Mutating a minibinder against a Streptomyces zinc-binding dehydrogenase

The binder covers a largely nonpolar surface of a zinc-binding dehydrogenase from Streptomyces, made up of a helix, the glycine-rich loop leading into it, and a neighbouring strand and loop. The binder is a 92-residue miniprotein.

Target sequence: MKSGETVVMDGAAGGVGSVAVQIARHLGATVIGTASERNHEYLRSLGAEPVTYGEGFVERVRAVAKKGVDAAFDAAGKGSLSALV

Starting binder: PRTLTLIGIAANGTTSTLTVPLPGSDEDDNKIKVDEDDDNKTATVTIGDLTITFKDFSPDKDDDPNYIKKDKDGDKVTATEKDGETATLTVN

The target's helix carries Gly15, Val16, Val19, Ala20, Gln22, Ile23, His26 and Leu27. Phe73 through Gly77 lie on one flank and Tyr42 on the other. All structures and effects described here are unverified predictions from a structural model, not measurements. Each design mutates the template, meaning the best binder so far, and is compared with it.

1. Problem: Binder Leu50 rests against target Ile23 and His26. Indicate whether Leu50His raises, lowers, or preserves predicted binding. Solution: It preserves it, and the template stays. Histidine reaches the same target residues, suggesting that this strand position tolerates some polarity. Binder Ile52 loses touch with target Gln22, and binder Glu81 loses its hydrogen bond to target Gly15, at no evident cost.

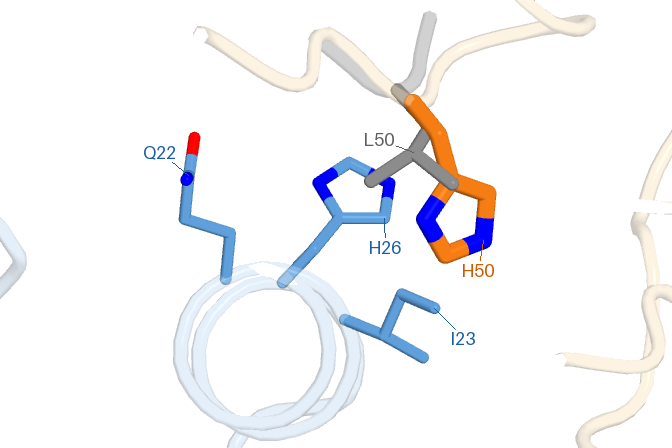
Leu50His beside target Gln22, Ile23 and His26, with the old side chain gray, the new one orange and target residues blue. Each close-up shows one of several predicted models, with close polar atoms joined by dashes; a bond that most other predictions lack is treated as absent in the text.

2. Problem: Binder Leu4 contacts target Ile23, Ala10 grazes target Ala75 and Ala76, and Leu89 contacts target Val19. Do Leu4Phe, Ala10Asp and Leu89Ala together weaken the interaction? Solution: Yes, it is predicted to weaken, so they are dropped. Phe4 adds target Val19 and Asp10 meets target Gly77, but Ala89 leaves Val19, and binder Asp49 loses its hydrogen bond to target His26. Shortening the leucine may uncover nonpolar surface, though no single mutation can be blamed.

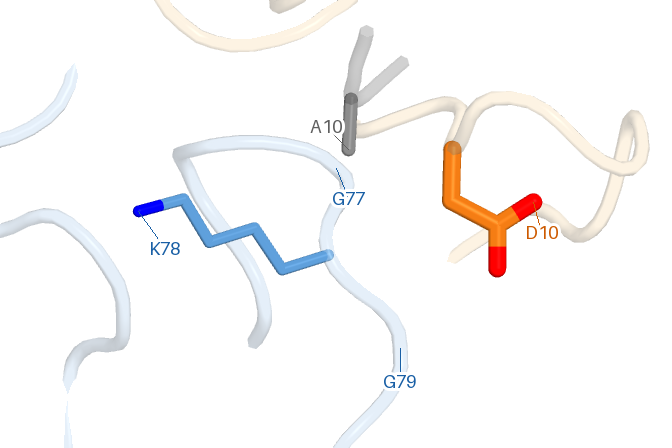
Ala10Asp near target Gly77, Lys78 and Gly79, with the old binder laid onto the new pose.

3. Problem: Binder Leu89 sits against target Val19. Could you help me understand how Leu89Phe affects recognition of the target? Solution: Predicted recognition suffers, and leucine stays. Phenylalanine still meets Val19, and binder Ser16 gains a hydrogen bond to the backbone of target Asp74, but binder Glu85 no longer lies against target Val16. The rigid ring probably fits less well than a branched leucine.

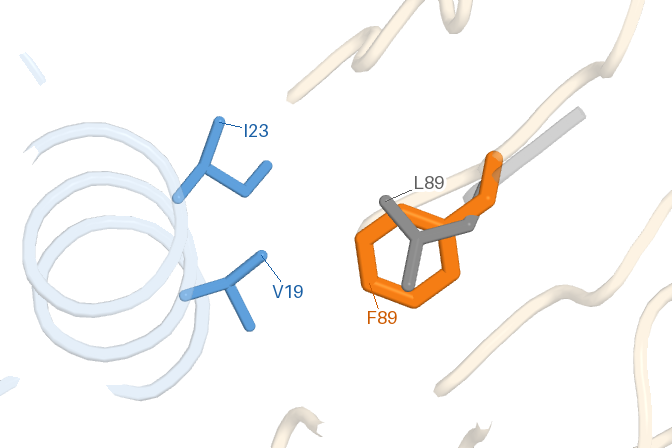
Leu89Phe with target Val19 and Ile23.

4. Problem: Binder Glu81 hydrogen-bonds to the backbone of target Gly15. Does the Glu81Gly variant outperform the template at binding? Solution: No, they are predicted to perform alike, and the template stands. Glycine makes no lasting contact, but binder Glu85 picks up a bond to Gly15, which may compensate.

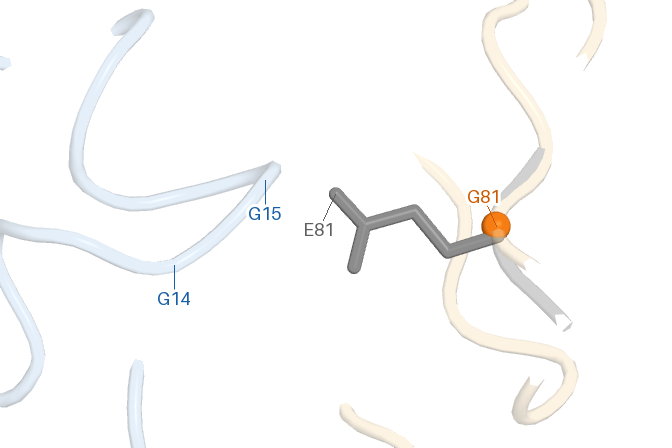
Glu81Gly near target Gly14 and Gly15.

5. Problem: Binder Lys55 lies against target Tyr42. Could Lys55Leu cost the binder some of its grip? Solution: No, the modelled grip stays as before, and the mutation is not kept. Leucine also meets Tyr42, so this contact likely relies on lysine's hydrocarbon stem more than its charge. Binder Glu85 again bonds to target Gly15.

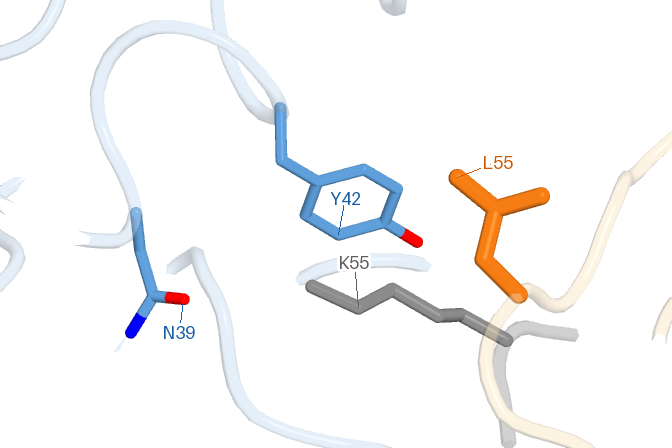
Lys55Leu with target Asn39 and Tyr42.

6. Problem: Binder Thr14 touches target Gly77, and the backbone of binder Thr53 hydrogen-bonds to target Gln22. Would ordering Thr14Val with Thr53Phe give me a better binder? Solution: No, the prediction is an equivalent binder, so neither is kept. Both contacts survive, probably because valine resembles threonine in shape and a backbone bond needs no particular side chain.

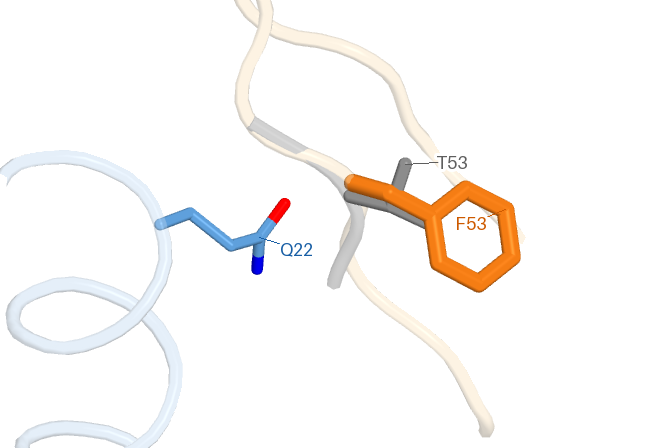
Thr53Phe beside target Gln22.

7. Problem: Binder Glu81 has its hydrogen bond to target Gly15, at the start of the helix. Indicate whether Glu81Trp raises, lowers, or preserves predicted binding. Solution: It raises it, and this design becomes the template. Tryptophan lies against Gly15, where the absence of a side chain leaves backbone open to a flat ring. Binder Asn12 gains a hydrogen bond to the backbone of target Ala76, and binder Glu85 bonds to Gly15, while binder Ala87 leaves target Val16. That Glu85 bond also appears with Glu81Gly, without benefit, so the added surface of the ring is a likelier cause.

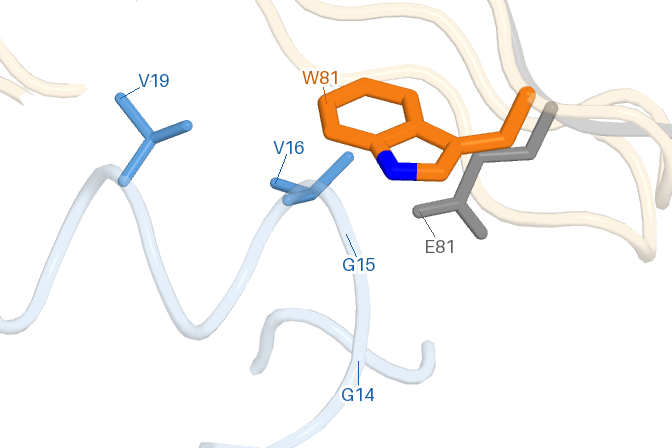
Glu81Trp with target Gly14, Gly15, Val16 and Val19.

8. Problem: Binder Thr53 bonds through its backbone to target Gln22. Does Thr53Phe alone weaken the interaction? Solution: No, the predicted interaction is essentially unaffected, and the template is unchanged. The backbone bond persists and the ring finds no new partner. Binder Ile52 slips off Gln22, as in design 6, apparently harmlessly.

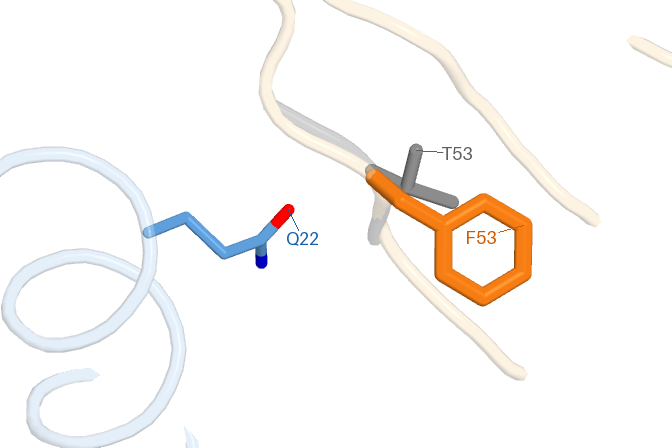
Thr53Phe and target Gln22.

9. Problem: Binder Leu89 contacts target Val19. I wonder what Leu89Tyr does to recognition of the target. Solution: Recognition suffers in the model, and leucine is retained. Tyrosine keeps Val19, which binder Trp81 now also reaches, but binder Leu4 leaves target Ile23 and binder Asn12 loses its bond to target Ala76. As with phenylalanine, an aromatic ring here seems to unsettle contacts elsewhere.

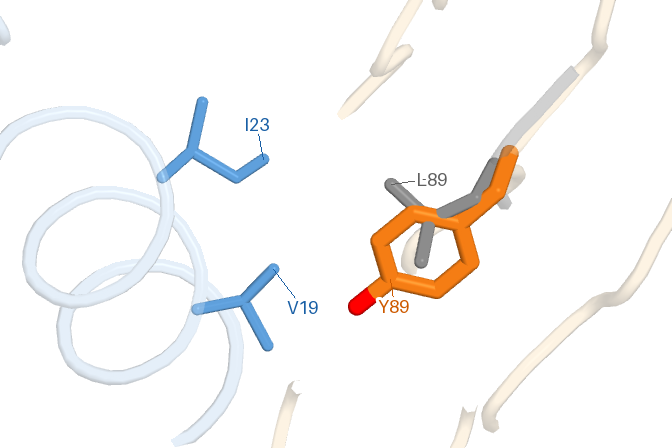
Leu89Tyr with target Val19 and Ile23.

10. Problem: Binder Thr14 touches target Gly77. Does the Thr14Met variant outperform the template? Solution: No, their computed binding is alike, so threonine stays. Methionine touches the same glycine and nothing more, suggesting that extra length has no pocket to fill along this loop.

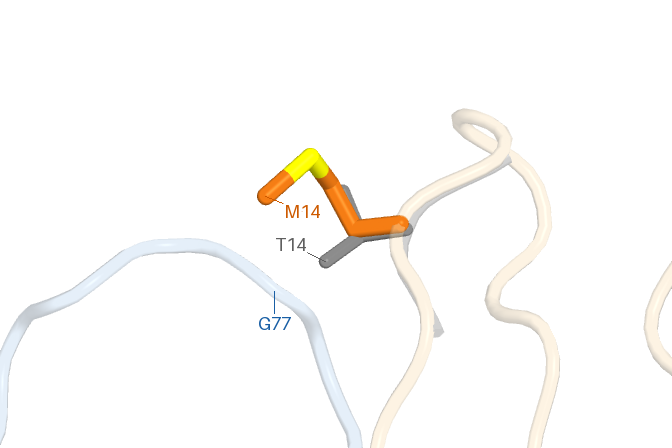
Thr14Met beside target Gly77.

11. Problem: Binder Leu6 nestles against target Val19, Ala20 and Ile23, while binder Glu85 bonds to the backbone of target Gly15 and Val16. Could Leu6Lys with Glu85Asp cost the binder some grip? Solution: Yes, the predicted grip loosens, and both are discarded. The binder settles in a different position, Lys6 has no stable partner, and Asp85 touches Val16 without the hydrogen bonds. A charge is poorly suited to the nonpolar helix face, and aspartate has less reach, so either mutation may contribute.

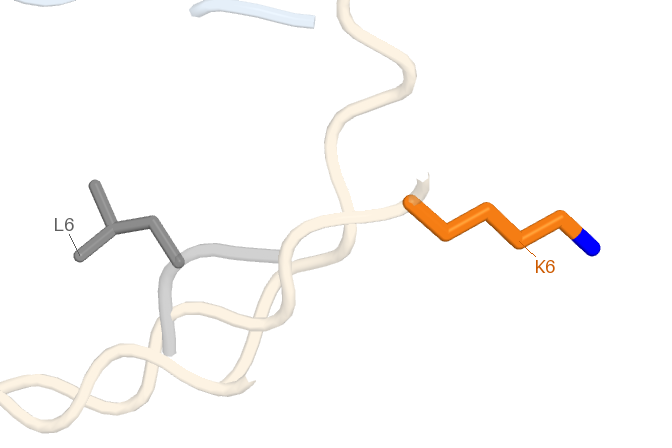
Leu6Lys, with the old binder laid onto the new pose and no target residue close enough to draw.

12. Problem: Binder Ala10 contacts target Ala76, and binder Thr86 just brushes target Val16. Would ordering Ala10Asn with Thr86Val give me a better binder? Solution: Yes, a better binder is predicted, and both enter the template. Asn10 lies against target Ala75, Val86 remains peripheral, and binder Ser16 bonds to the backbone of target Asp74. Asparagine may suit the loop's exposed backbone, and valine may steady the binder's strand, but their effects cannot be separated.

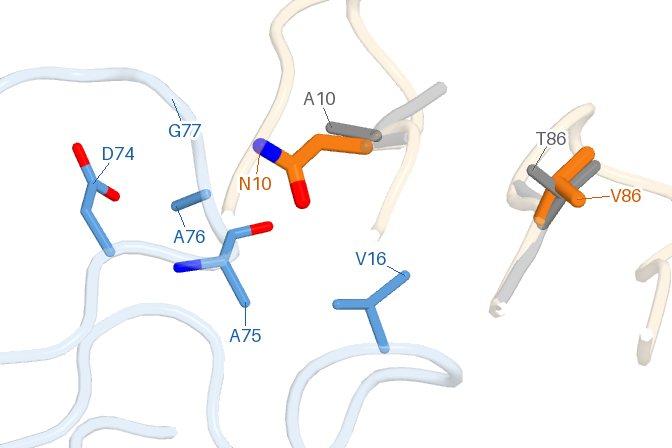
Ala10Asn and Thr86Val with target Val16 and Asp74 through Gly77.

13. Problem: Binder Thr17 grazes target Phe73, and binder Leu50 contacts target Ile23 and His26. Indicate whether Thr17Met with Leu50Val raises, lowers, or preserves predicted binding. Solution: The pair preserves it and is not carried forward. Met17 stays marginal, the shorter Val50 reaches only His26, and binder Ser16 loses its bond to target Asp74. Neither lost contact seems essential.

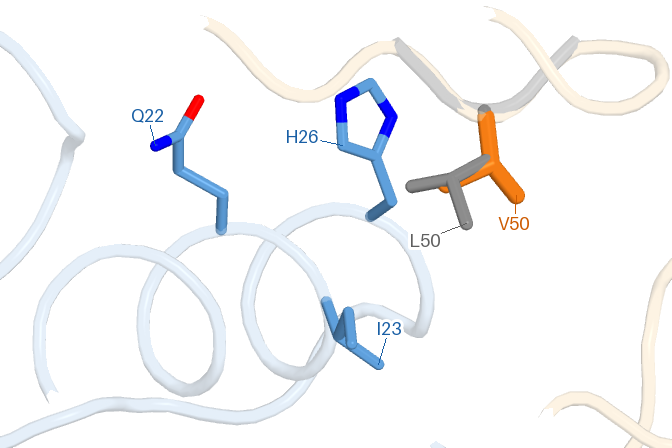
Leu50Val with target Gln22, Ile23 and His26.

14. Problem: Binder Asp49 hydrogen-bonds to target His26, Glu85 bonds to target Gly15 and Val16, and Leu89 contacts target Val19. Do Asp49Asn, Glu85Asp and Leu89Tyr weaken the interaction? Solution: Yes, the predicted interaction is far weaker, and the template stands. Asn49 and Tyr89 keep their partners, but Asp85 loses its bonds and hardly reaches the helix. Binder Asn12 also loses a bond to target Gly77. Leu89Tyr is unfavorable by itself in design 9, and the shortened acid may compound the damage.

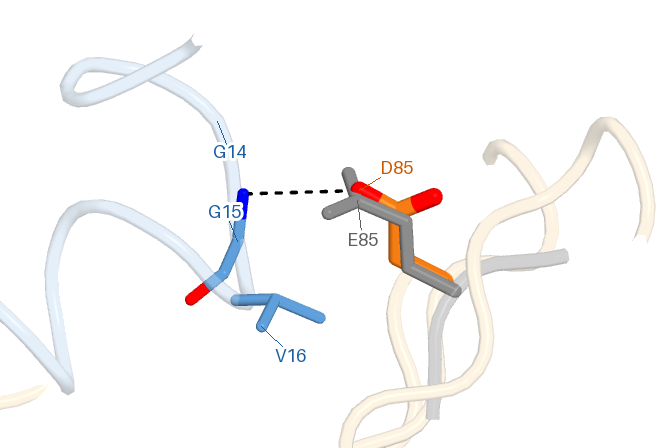
Glu85Asp near target Gly14, Gly15 and Val16.

15. Problem: Binder Ser16 contacts target Phe73 and Asp74, Leu50 contacts target Ile23 and His26, and Ile52 spans target Val19, Gln22 and Ile23. How do Ser16Thr, Leu50Pro and Ile52Leu affect recognition? Solution: Predicted recognition suffers, so none is kept. Thr16 trades Phe73 for target Val16, Pro50 leaves Ile23, Leu52 leaves Val19, and binder Asp49 loses its bond to His26. Valine at position 50 also gives up Ile23, without penalty, so proline distorting the strand or the loss at Val19 is more suspect.

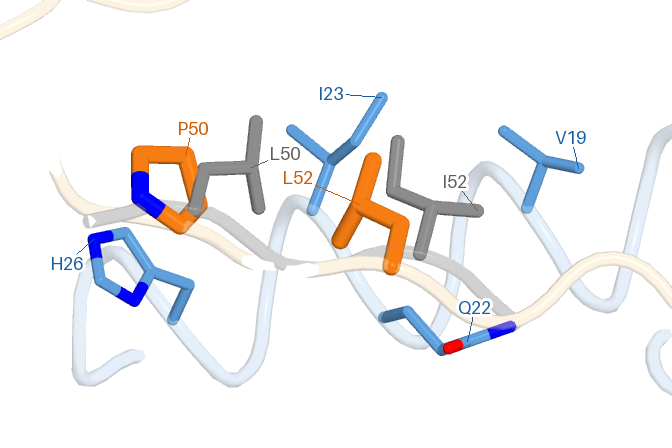
Ile52Leu and Leu50Pro with target Val19, Gln22, Ile23 and His26.

16. Problem: Binder Ser16 contacts target Phe73 and bonds to target Asp74, Thr53 bonds to target Gln22, and Glu85 bonds to target Gly15 and Val16. Does a variant with Ser16Leu, Thr53Arg and Glu85Asp outperform the template? Solution: No, it is predicted to underperform and is set aside. Leu16 adds Val16 but cannot keep the Asp74 bond, Arg53 adds a bond to the backbone of target Ser45, and binder Asn12 loses its bond to target Gly77. Asp85 keeps its hydrogen bonds here, so short reach is not a general explanation, and the contacts leave the cause unclear.

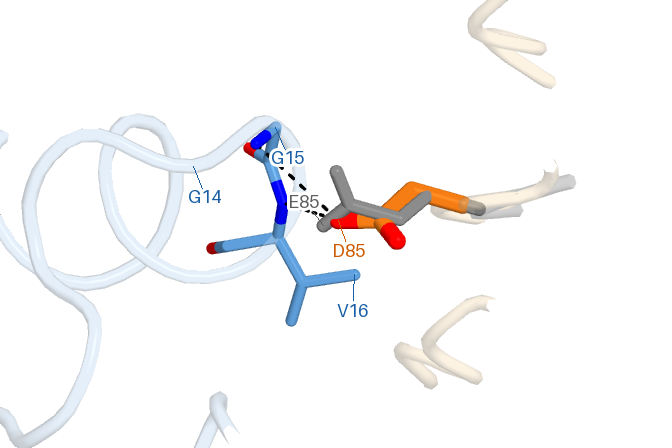
Glu85Asp with target Gly14, Gly15 and Val16.

17. Problem: Binder Asn10 contacts target Ala75, Ile52 spans target Val19, Gln22 and Ile23, and Lys55 lies against target Tyr42. Could Asn10Trp, Ile52Trp and Lys55Asn cost the binder some grip? Solution: Yes, the modelled grip loosens, and all are dropped. Trp10 spreads over target Val16 and Ala75 through Gly77, and Trp52 adds a bond to the backbone of Val19. However, Asn55 leaves Tyr42, and the bonds from binder Asn12 to target Ala76 and binder Asp49 to target His26 disappear. The bulky rings may gain local contact at the expense of overall fit.

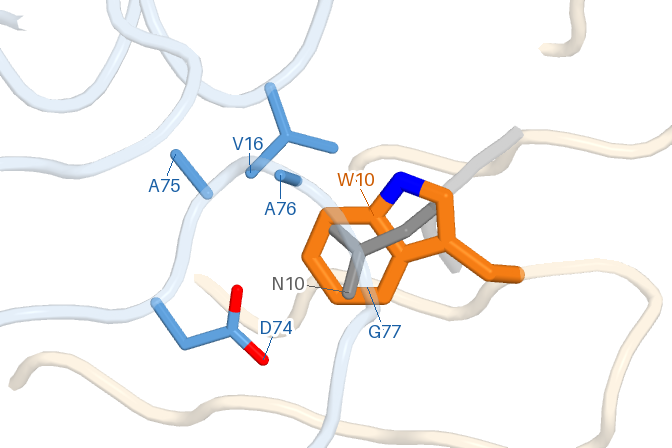
Asn10Trp with target Val16 and Asp74 through Gly77.

18. Problem: Binder Arg2, Gly24 and Phe57 sit in loops, without lasting contact with the target. Would ordering Arg2Pro, Gly24Tyr and Phe57Ile give me a better binder? Solution: Yes, the model predicts a better binder, which becomes the template. Only Tyr24 reaches the target, skimming His26. Binder Asn10 and Lys55 gain hydrogen bonds to the backbone of target Asp74 and Ala13, respectively, while binder Leu50 leaves target Ile23. The benefit may come indirectly from loop shape or stiffness, and no one mutation can be credited.

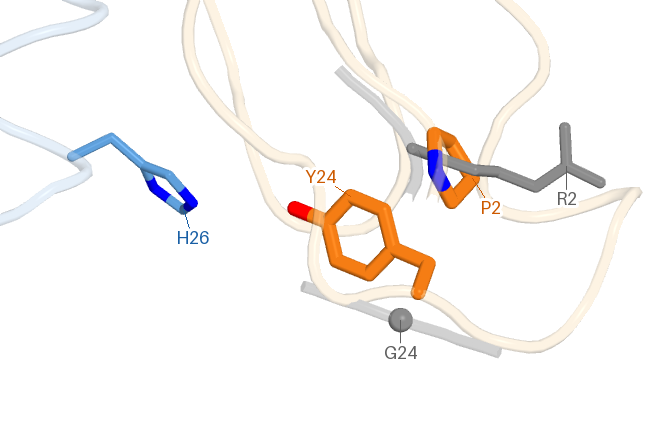
Gly24Tyr and Arg2Pro, with target His26.

19. Problem: Binder Leu18 contacts target Met1, Ala20, Ile23 and Phe73, Phe54 contacts target Val19, and Glu85 bonds to target Gly15 and Val16. Indicate whether Leu18Ala, Phe54Val and Glu85Gln raise, lower, or preserve predicted binding. Solution: They lower it and are not kept. Ala18 retains only Phe73, Val54 scarcely reaches Val19, and Gln85 loses the Gly15 bond. Smaller side chains probably leave gaps over the helix, and a neutral amide may suit its start less well than an acid, though these effects are not isolated.

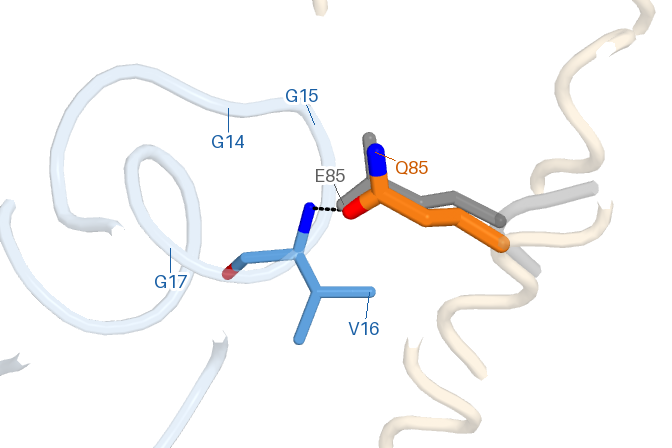
Glu85Gln with target Gly14 through Gly17.

The best binder overall is design 18, which carries Arg2Pro, Ala10Asn, Gly24Tyr, Phe57Ile, Glu81Trp and Thr86Val. It is predicted to bind far better than the starting binder, with a confidently modelled interface.

Final binder: PPTLTLIGINANGTTSTLTVPLPYSDEDDNKIKVDEDDDNKTATVTIGDLTITFKDISPDKDDDPNYIKKDKDGDKVTATWKDGEVATLTVN

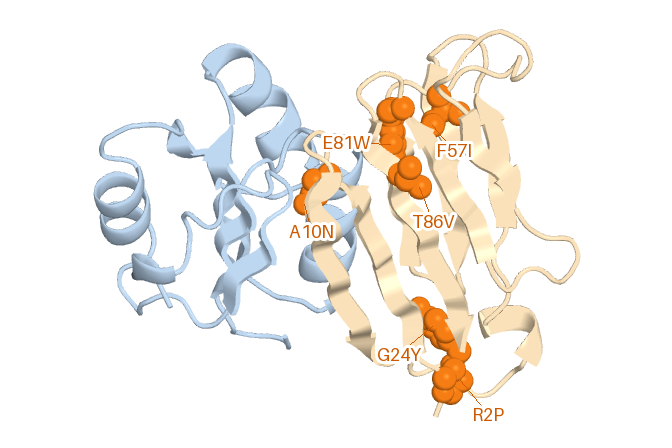
The final complex, with the target pale blue, the binder pale orange and side chains that differ from the start shown as orange spheres.

The predictions favor a close nonpolar cover over target Val19, Ala20, Ile23, Leu27 and Phe73, supplied by binder Leu4, Leu6, Leu18, Val20, Ile52, Phe54 and Leu89. At the start of the target helix, they favor tryptophan at binder position 81 against Gly15, and glutamate at 85 bonding to the backbone. Small polar side chains, binder Asn10 and Asn12, suit the backbone of target Asp74 through Gly77. Binder Asp49, the Thr53 backbone and Lys55 complete the rim at target His26, Gln22 and Tyr42. Binder positions 14, 50, 53 and 55 tolerate some variation.

The clearest thing to avoid is an aromatic ring at binder position 89. With less certainty, because the mutations come in groups, the predictions also disfavor a charge at 6, smaller side chains at 18, 54 and 89, proline at 50, tryptophan at 10 or 52, and replacing Glu85.